Biochemist: The target is an HTH IS408-type domain-containing protein: MVRKIQAKLVLRLRAQGLSGRAIARSQGMSRRSVSDVLDAARAVGVGWDDVAGKTDGEVYALLFPGRGERESVYEQPDWARVHRELARVGVTLRILHGEYADGCRRTGKPHMGYDRFCKLYAAYVQKLA

The starting nanobody, numbered sequentially, is: EVQLLESGGGLVQPGGSLRLSCAASGRDLSNYAMAWFRQAPGKERELVSEIEDDGDTDYADSVKGRFTISRDNSKNTLYLQMNSLKPEDTAVYYCNAATWSGGKLTQYWGQGTLVTVSS

Structure prediction before any mutation:
């Protein structure tokens, strides 16, 4: 899976003359992920000069429309509550994800998986710092 | 004038084989990445396979083990050998050549060749 910070970087490195294999090796990416970026760029018709002034998020959205939409489909957890509840003895992210998922099922709404839940919670905590 | 001309498409039974060719003219494309894309009716165009100027290849999961991309730089021609064809391979197949030199994407598309896999 191509991460948001990788899309712009791949285009920059390819413009500098690195092969797709060299980009993958130097950046710790799979060769498929590098190809995904370059193929999306062909489909949209953009090179480095077209995206140099854009943020990583803007470039990602340009190349991969709908991936952000998929993330936004999910009912968002109450991260402030999750953070408060984790301070209580015996409360884990697994338990809190389970409660979140059960709530979504009762209301017929889609929910994110545990791995995504943990990643987004970590991002929430990082913003509090 | 750079032009890409695909050929080799046609009607074939499931399990059959076809070989697509893409003859390039107007410029030596040895330093370009080349690729095959396909588009089935009502669907978005998707990558099938690519071959870089250094010979590195990649394939969509749906065609791995069945399709083989190759190029002959002396003839300025790209090939796709398609074996064990399935009805879901039915699409118009497009040749693409691309380079990112100078920070600009320079690319060319062929007009496509139809592949129909049907009983």
């Amino acid at each position: 899976m191509v991460r948001k910070i990788q899309a712009k970087l791949v285009l920059r490195l390819r413009a500098q003359g690195l092969s797709g294999r060299a980009i993958a090796r130097s950046q710790g990416m799979s060769r498929r992920s590098v190809s995904d970026v370059l193929d999306a760029a062909r489909a949209v018709g953009v090179g480095w000069d077209d995206v140099a002034g854009k943020t990583d998020g803007e470039v990602y959205a340009l190349l991969f429309p709908g991936r952000g939409e998929r993330e936004s489909v999910y009912e968002q957890p109450d991260w402030a509550r999750v953070h408060r509840e984790l301070a209580r003895v015996g409360v884990t992210l697994r338990i809190l994800h389970g409660e979140y998922a059960d709530g979504c099922r009762r209301t017929g709404k889609p929910h994110m998986g545990y791995d995504r839940f943990c990643k987004l919670y970590a991002a929430y905590v990082q913003k509090l710092a | 004038e750079v032009q890409l001309l695909e050929s080799g498409g046609g009607l074939v039974q499931p399990g059959g084989s076809l070989r697509l060719s893409c003859a390039a003219s107007g410029r030596d494309l040895s330093n370009y990445a080349m690729a095959w894309f396909r588009q089935a009716p009502g669907k978005e165009r998707e990558l099938v396979s690519e071959i870089e100027d250094d010979g590195d290849t990649d394939y969509a999961d749906s065609v791995k083990g069945r399709f083989t991309i190759s190029r002959d730089n002396s003839k300025n021609t790209l090939y796709l050998q398609m074996n064990s064809l399935k009805p879901e391979d039915t699409a118009v197949y497009y040749c693409n050549a691309a380079t990112w030199s100078g920070g600009k994407l320079t690319q060319y598309w062929g007009q496509g060749t139809l592949v129909t896999v049907s009983s």

All structures and outcomes here come from computation, not from measurement.

What happens on changing the binder's aspartate 58 to glutamine?

Structural biologist: In CDR2, Asp58 forms a salt bridge with target Arg32 and a hydrogen bond with Ser35. The mutant is predicted to bind more tightly and becomes the reference. Gln58 rests against target Arg31 instead; the contacts don't explain why that is favored.

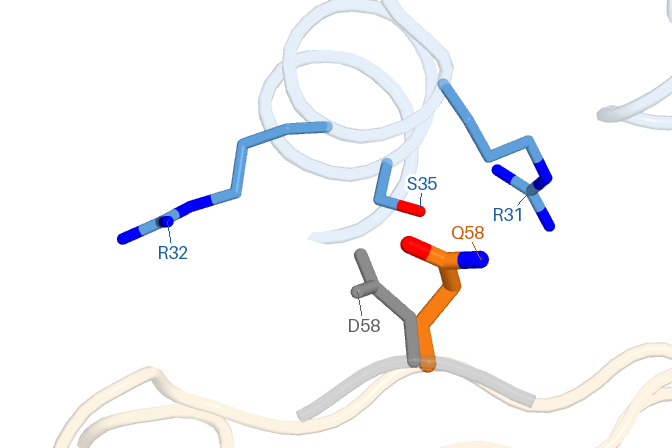
Aspartate 58 to glutamine, with the old side chain gray, the new one orange, and target Arg31, Arg32 and Ser35 blue. These views use one predicted model apiece and draw its polar contacts as dashes; only those that persist from model to model count as bonds in the text.

Biochemist: And methionine 34 to aspartate with alanine 98 to tyrosine?

Structural biologist: Met34 in CDR1 grazes target Arg42, and Ala98 in CDR3 packs against it. The modelled interface deteriorates sharply, so the reference stays. No reliable pose emerges. Tyrosine may crowd Arg42, or aspartate may disturb the nanobody's core.

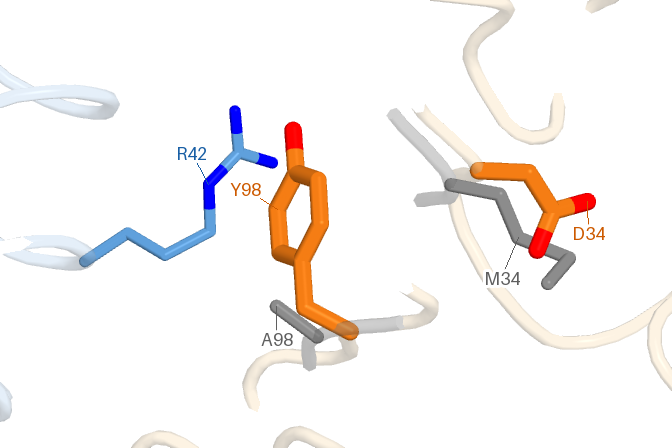
Alanine 98 to tyrosine and methionine 34 to aspartate, with target Arg42.

Biochemist: What about alanine 35 to threonine, aspartate 54 to tyrosine and glutamine 58 to arginine?

Structural biologist: Ala35 brushes target Arg42, Asp54 brushes Ser19 and Arg21, and Gln58 lies against Arg31. The set is predicted to be neutral and is not kept. Thr35 hydrogen-bonds to target Arg42, Tyr54 to the Gly17 backbone, and Arg58 pairs with Asp39. Repulsion between Arg58 and target Arg42, plus contacts lost by binder Glu50, may cancel these gains.

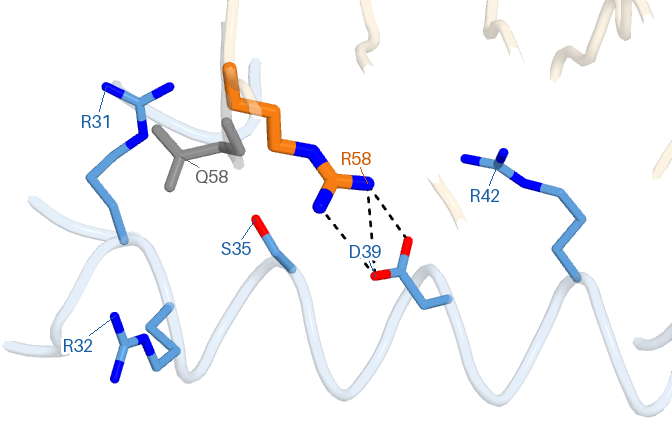
Glutamine 58 to arginine, with target Ser35, Asp39 and Arg42.

Biochemist: How does leucine 105 to glutamine fare?

Structural biologist: This CDR3 leucine covers target Gly45 and Val46. The mutant is predicted to bind far more weakly and is dropped. Glutamine adds hydrogen bonds to the target backbone at Ala41 and Val46, but CDR2 loses contacts with target Arg31 and Gly20, which may be the real cost.

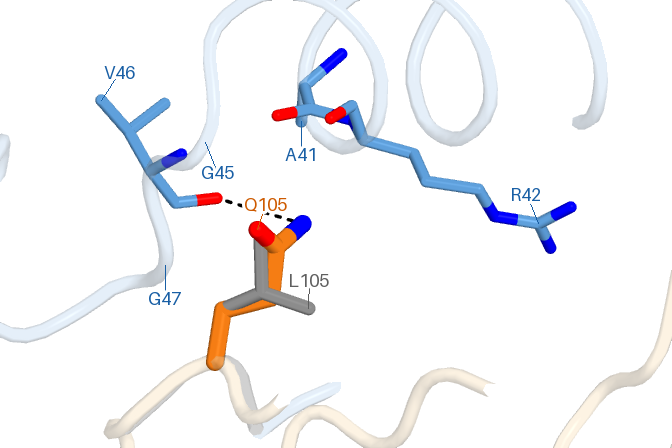
Leucine 105 to glutamine, with target Ala41, Gly45 and Val46.

Biochemist: And glutamine 58 to aspartate, tryptophan 100 to tyrosine and lysine 104 to proline?

Structural biologist: Gln58 meets target Arg31, Trp100 nestles against Arg14, Leu38 and Arg42, and Lys104 skims Asp39's more distant counterpart, Asp49. The combination is predicted to be strongly deleterious and is discarded. It has no dependable pose. A smaller ring or a proline-constrained CDR3 could be responsible, alongside reversing the earlier gain.

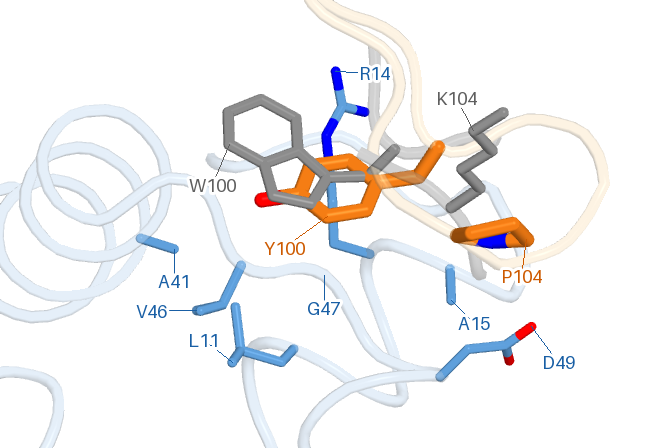
Tryptophan 100 to tyrosine and lysine 104 to proline, with target Arg14, Val46 and Asp49.

Biochemist: What of alanine 33 to leucine with tyrosine 59 to arginine?

Structural biologist: Ala33 in CDR1 just reaches target Arg14 and Arg42, while Tyr59 in CDR2 has no persistent contact. The modelled interface improves, making this the reference. Both new residues touch the target only lightly, but binder Trp100 gains contact with target Ala41 and a hydrogen bond to the Val46 backbone, and binder Leu105 reaches Arg42. The benefit may be indirect, through better seating of CDR3.

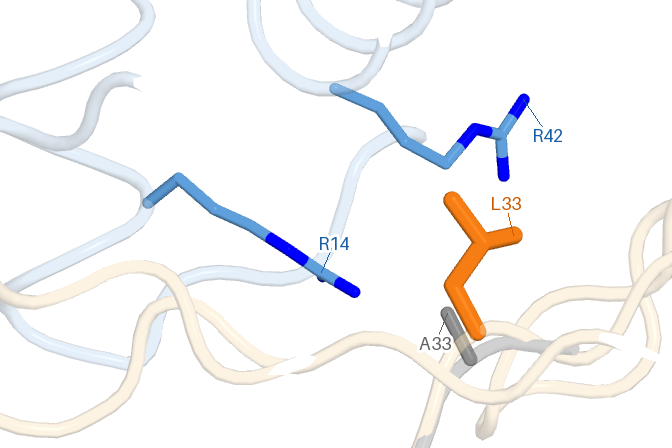
Alanine 33 to leucine, with target Arg14 and Arg42.

Biochemist: And alanine 98 to asparagine, serine 101 to phenylalanine and glycine 102 to leucine?

Structural biologist: These CDR3 residues make glancing contacts: Ala98 with target Arg42, Ser101 with Ala15, and Gly102 with Ala15 and Asp49. The mutant is predicted to bind much more weakly, so the reference stands. Its placement is uncertain; perhaps the loop needs glycine's flexibility or cannot house the added bulk.

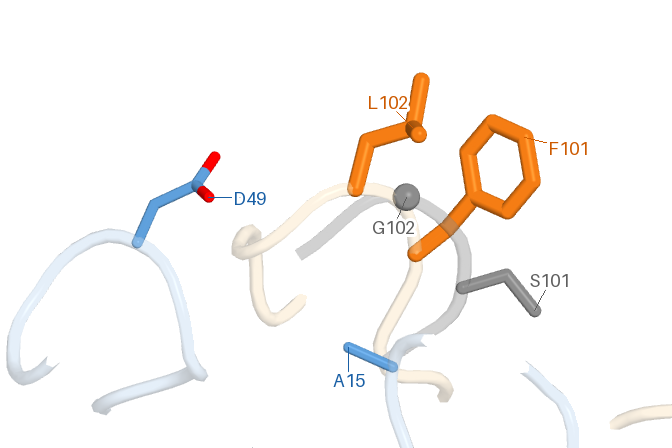
Glycine 102 to leucine and serine 101 to phenylalanine, overlaid on the reference pose, with target Ala15 and Asp49.

Biochemist: What does leucine 105 to glutamine do in this reference?

Structural biologist: Leu105 now lies against target Arg42, Gly45 and Val46. Here the replacement is predicted to be neutral, and leucine stays. Glutamine keeps the Gly45 and Val46 contacts with no losses elsewhere, suggesting that its earlier cost depends on the surrounding sequence.

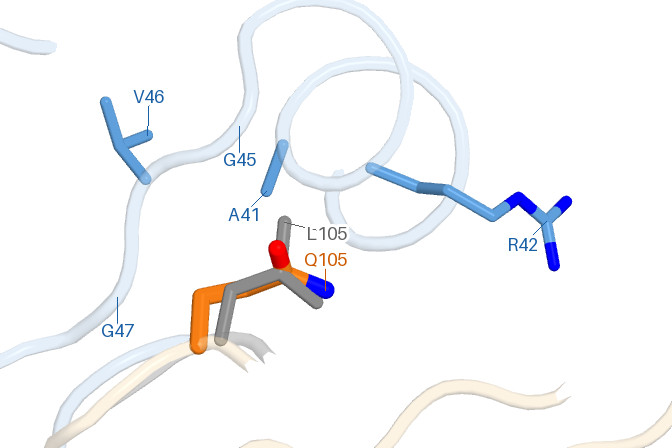
Leucine 105 to glutamine, with target Arg42, Gly45 and Val46.

Biochemist: How about glycine 103 to glutamate?

Structural biologist: Gly103 in CDR3 makes backbone-to-backbone hydrogen bonds with target Trp48 and Asp49. The modelled interface deteriorates markedly, so glycine is retained. The bonds survive and glutamate leans on Trp48, but a side chain may strain this turn, and its charge may be unwelcome near Asp49.

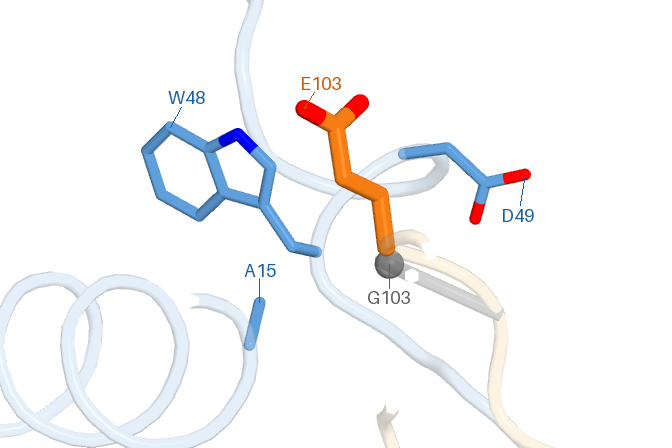
Glycine 103 to glutamate, with target Ala15, Trp48 and Asp49.

Biochemist: And serine 101 to methionine, lysine 104 to arginine and leucine 105 to phenylalanine?

Structural biologist: Ser101 grazes target Ala15, Lys104 grazes Asp49, and Leu105 covers Arg42, Gly45 and Val46. This mutant is predicted to bind more tightly and takes over as the reference. Met101 settles against target Gly17, Arg104 stays peripheral, and Phe105 keeps leucine's partners. Added nonpolar packing may help, though no single replacement can be credited.

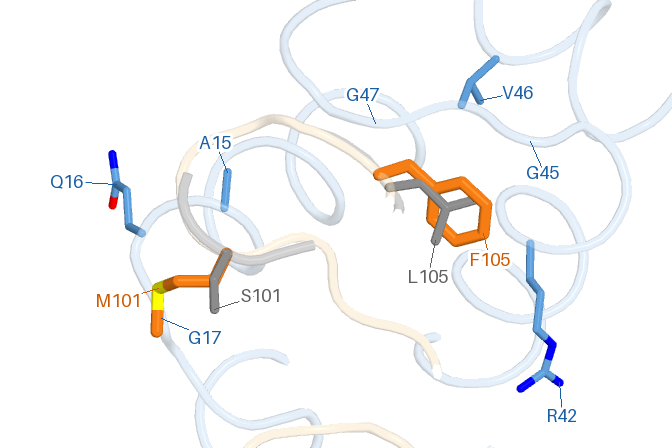
Leucine 105 to phenylalanine and serine 101 to methionine, with target Gly17, Arg42, Gly45 and Val46.

Biochemist: What about phenylalanine 105 to tryptophan?

Structural biologist: Phe105 sits on target Arg42, Gly45 and Val46. The replacement is predicted to be highly deleterious and is rejected. No convincing pose is found, possibly because the double ring is too large here.

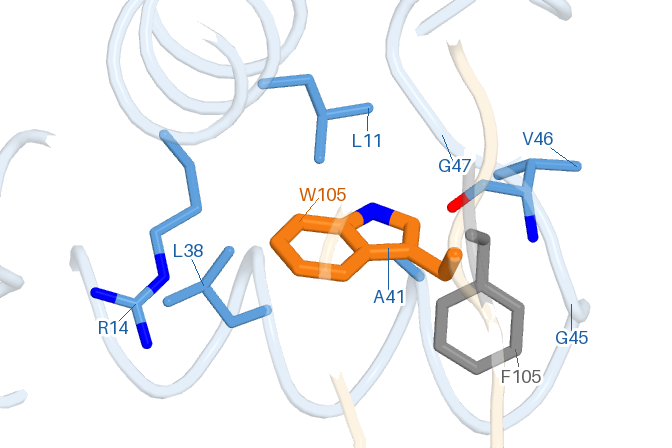
Phenylalanine 105 to tryptophan, overlaid on the reference pose, with target Ala41, Gly45 and Val46.

Biochemist: And aspartate 53 to threonine, tryptophan 100 to isoleucine and phenylalanine 105 to histidine?

Structural biologist: Asp53 skims target Arg14 and Ser19. Trp100 contacts target Arg14, Leu38, Ala41, Arg42 and Val46, and Phe105 covers the adjoining patch. The mutant is predicted to bind far more weakly and is set aside. Without a trustworthy pose the cause is unclear, but losing tryptophan's broad ring is a plausible one.

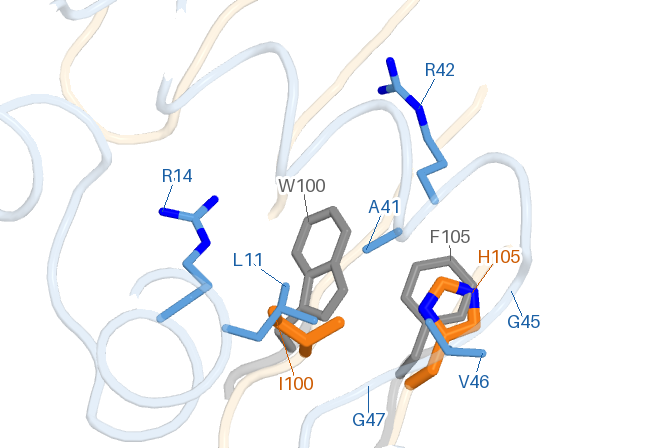
Tryptophan 100 to isoleucine and phenylalanine 105 to histidine, with target Arg14, Ala41, Arg42 and Val46.

Biochemist: How does phenylalanine 105 to asparagine compare?

Structural biologist: It removes the ring lying on target Arg42, Gly45 and Val46. The modelled interface is about unchanged, and phenylalanine stays. Asparagine still touches Gly45 and Val46, while binder Gln107 engages target Arg42, perhaps compensating. A ring seems dispensable here.

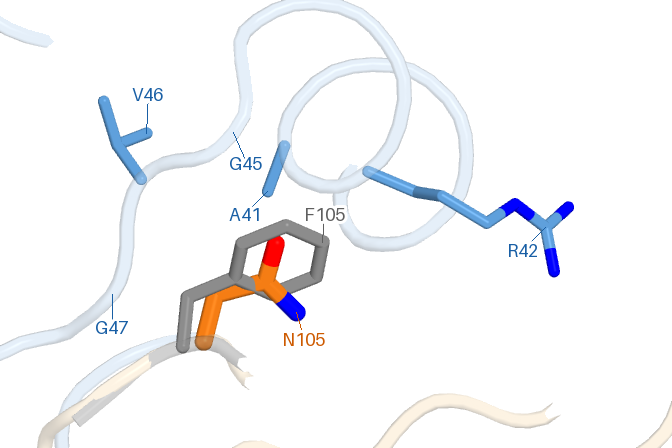
Phenylalanine 105 to asparagine, with target Arg42, Gly45 and Val46.

Biochemist: What of aspartate 54 to tyrosine, glycine 103 to histidine and glutamine 107 to threonine?

Structural biologist: Asp54 now hydrogen-bonds to target Ser19 and pairs with Arg21, Gly103 holds the Trp48 and Asp49 backbone, and Gln107 brushes Arg42. The set is predicted to be strongly deleterious and is not carried forward. Tyr54 and Thr107 make no lasting contacts, and binder Glu52 loses its salt bridges to target Arg14 and Arg31. His103 keeps the backbone bonds but presses on target Ala15 and Trp48, possibly displacing the binder.

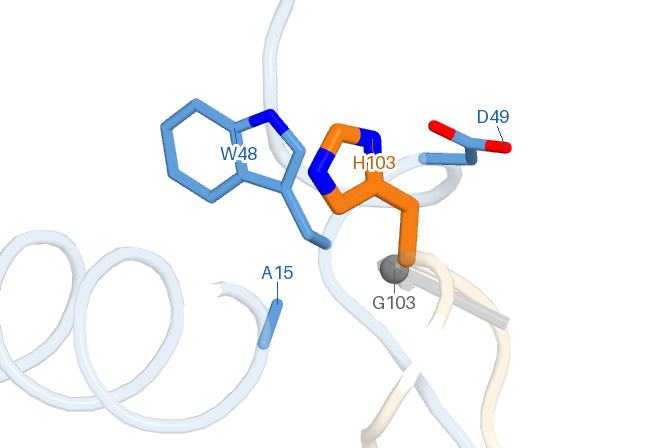
Glycine 103 to histidine, with target Ala15, Trp48 and Asp49.

Biochemist: And leucine 33 to tryptophan with aspartate 53 to glutamine?

Structural biologist: Leu33 lightly contacts target Arg14 and Arg42, and Asp53 grazes Arg14 and Ser19. The modelled interface deteriorates greatly, leaving the reference in place. Trp33 packs against target Leu38, Asp39 and Arg42, and Gln53 remains marginal, but binder Asp54 loses its salt bridge to Arg21. The extra bulk may shift CDR2.

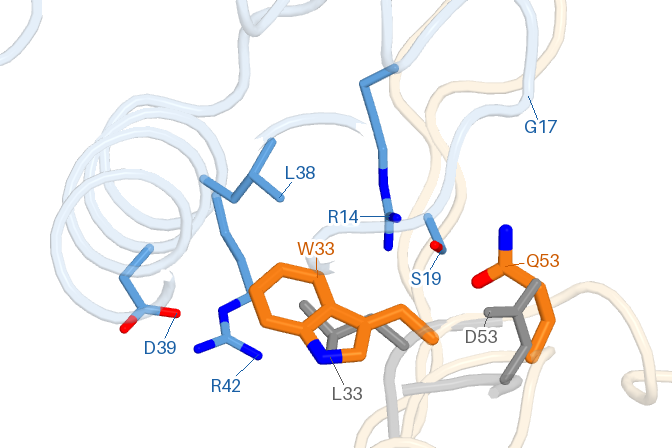
Leucine 33 to tryptophan and aspartate 53 to glutamine, with target Arg14, Leu38, Asp39 and Arg42.

Biochemist: What about glutamine 58 to tryptophan?

Structural biologist: Gln58 now rests on target Ser35. The mutant is predicted to bind much more weakly and is dropped. Tryptophan lies against target Arg32 instead, and binder Asp54 loses its packing with Ser19, suggesting that CDR2 accommodates the ring poorly.

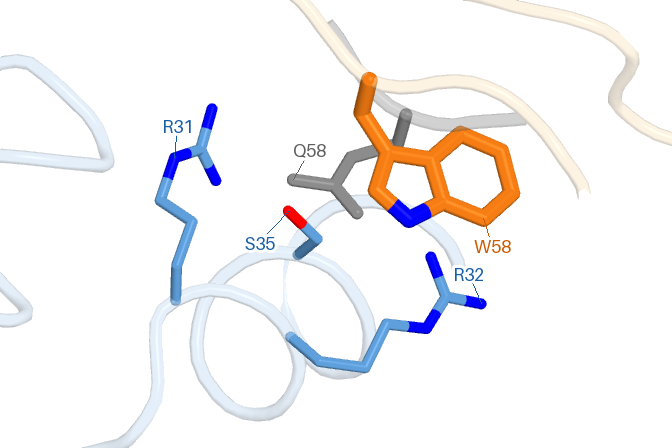
Glutamine 58 to tryptophan, with target Arg31, Arg32 and Ser35.

Biochemist: Which design comes out best overall?

Structural biologist: The one carrying Leu33, Gln58, Arg59, Met101, Arg104 and Phe105. Its interface is confidently modelled, and it is predicted to bind far more tightly than the starting nanobody: EVQLLESGGGLVQPGGSLRLSCAASGRDLSNYLMAWFRQAPGKERELVSEIEDDGDTQRADSVKGRFTISRDNSKNTLYLQMNSLKPEDTAVYYCNAATWMGGRFTQYWGQGTLVTVSS

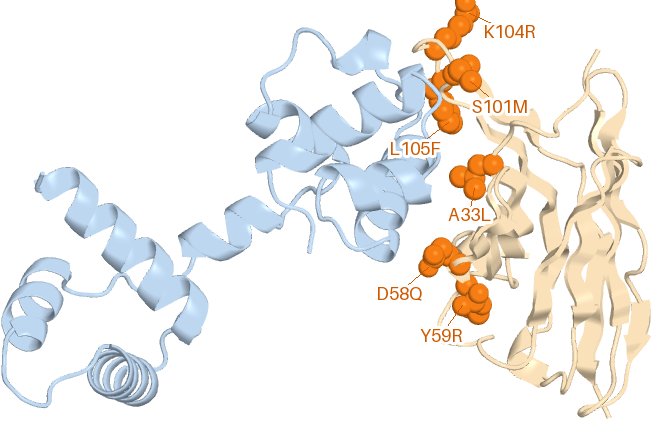
The final complex, with the target pale blue, the binder pale orange and the replaced side chains as orange spheres.

Biochemist: So what does this target want from a binder?

Structural biologist: The predictions favor an acidic CDR2 facing the target's arginines: binder Glu50 pairs with Arg42, Glu52 with Arg14 and Arg31, Asp54 with Arg21, and Asp56 with Arg21 and Arg31. At binder position 58, however, neutral glutamine is preferred to aspartate.

In CDR3 they favor Trp100 spread over target Arg14, Leu38, Ala41 and Arg42, with the framework's Phe37 also against Arg42. Binder Gly102 and Gly103 supply backbone hydrogen bonds to target Ala15, Trp48 and Asp49, and Met101 adds packing at target Gly17. Binder position 105 accepts leucine, phenylalanine or asparagine, while glutamine depends on context.

They disfavor tryptophan at 58 or 105 and glutamate at 103. Replacing Trp100, or adding much bulk at 33, 98 or 102, also looks risky, though that evidence comes only from combined replacements.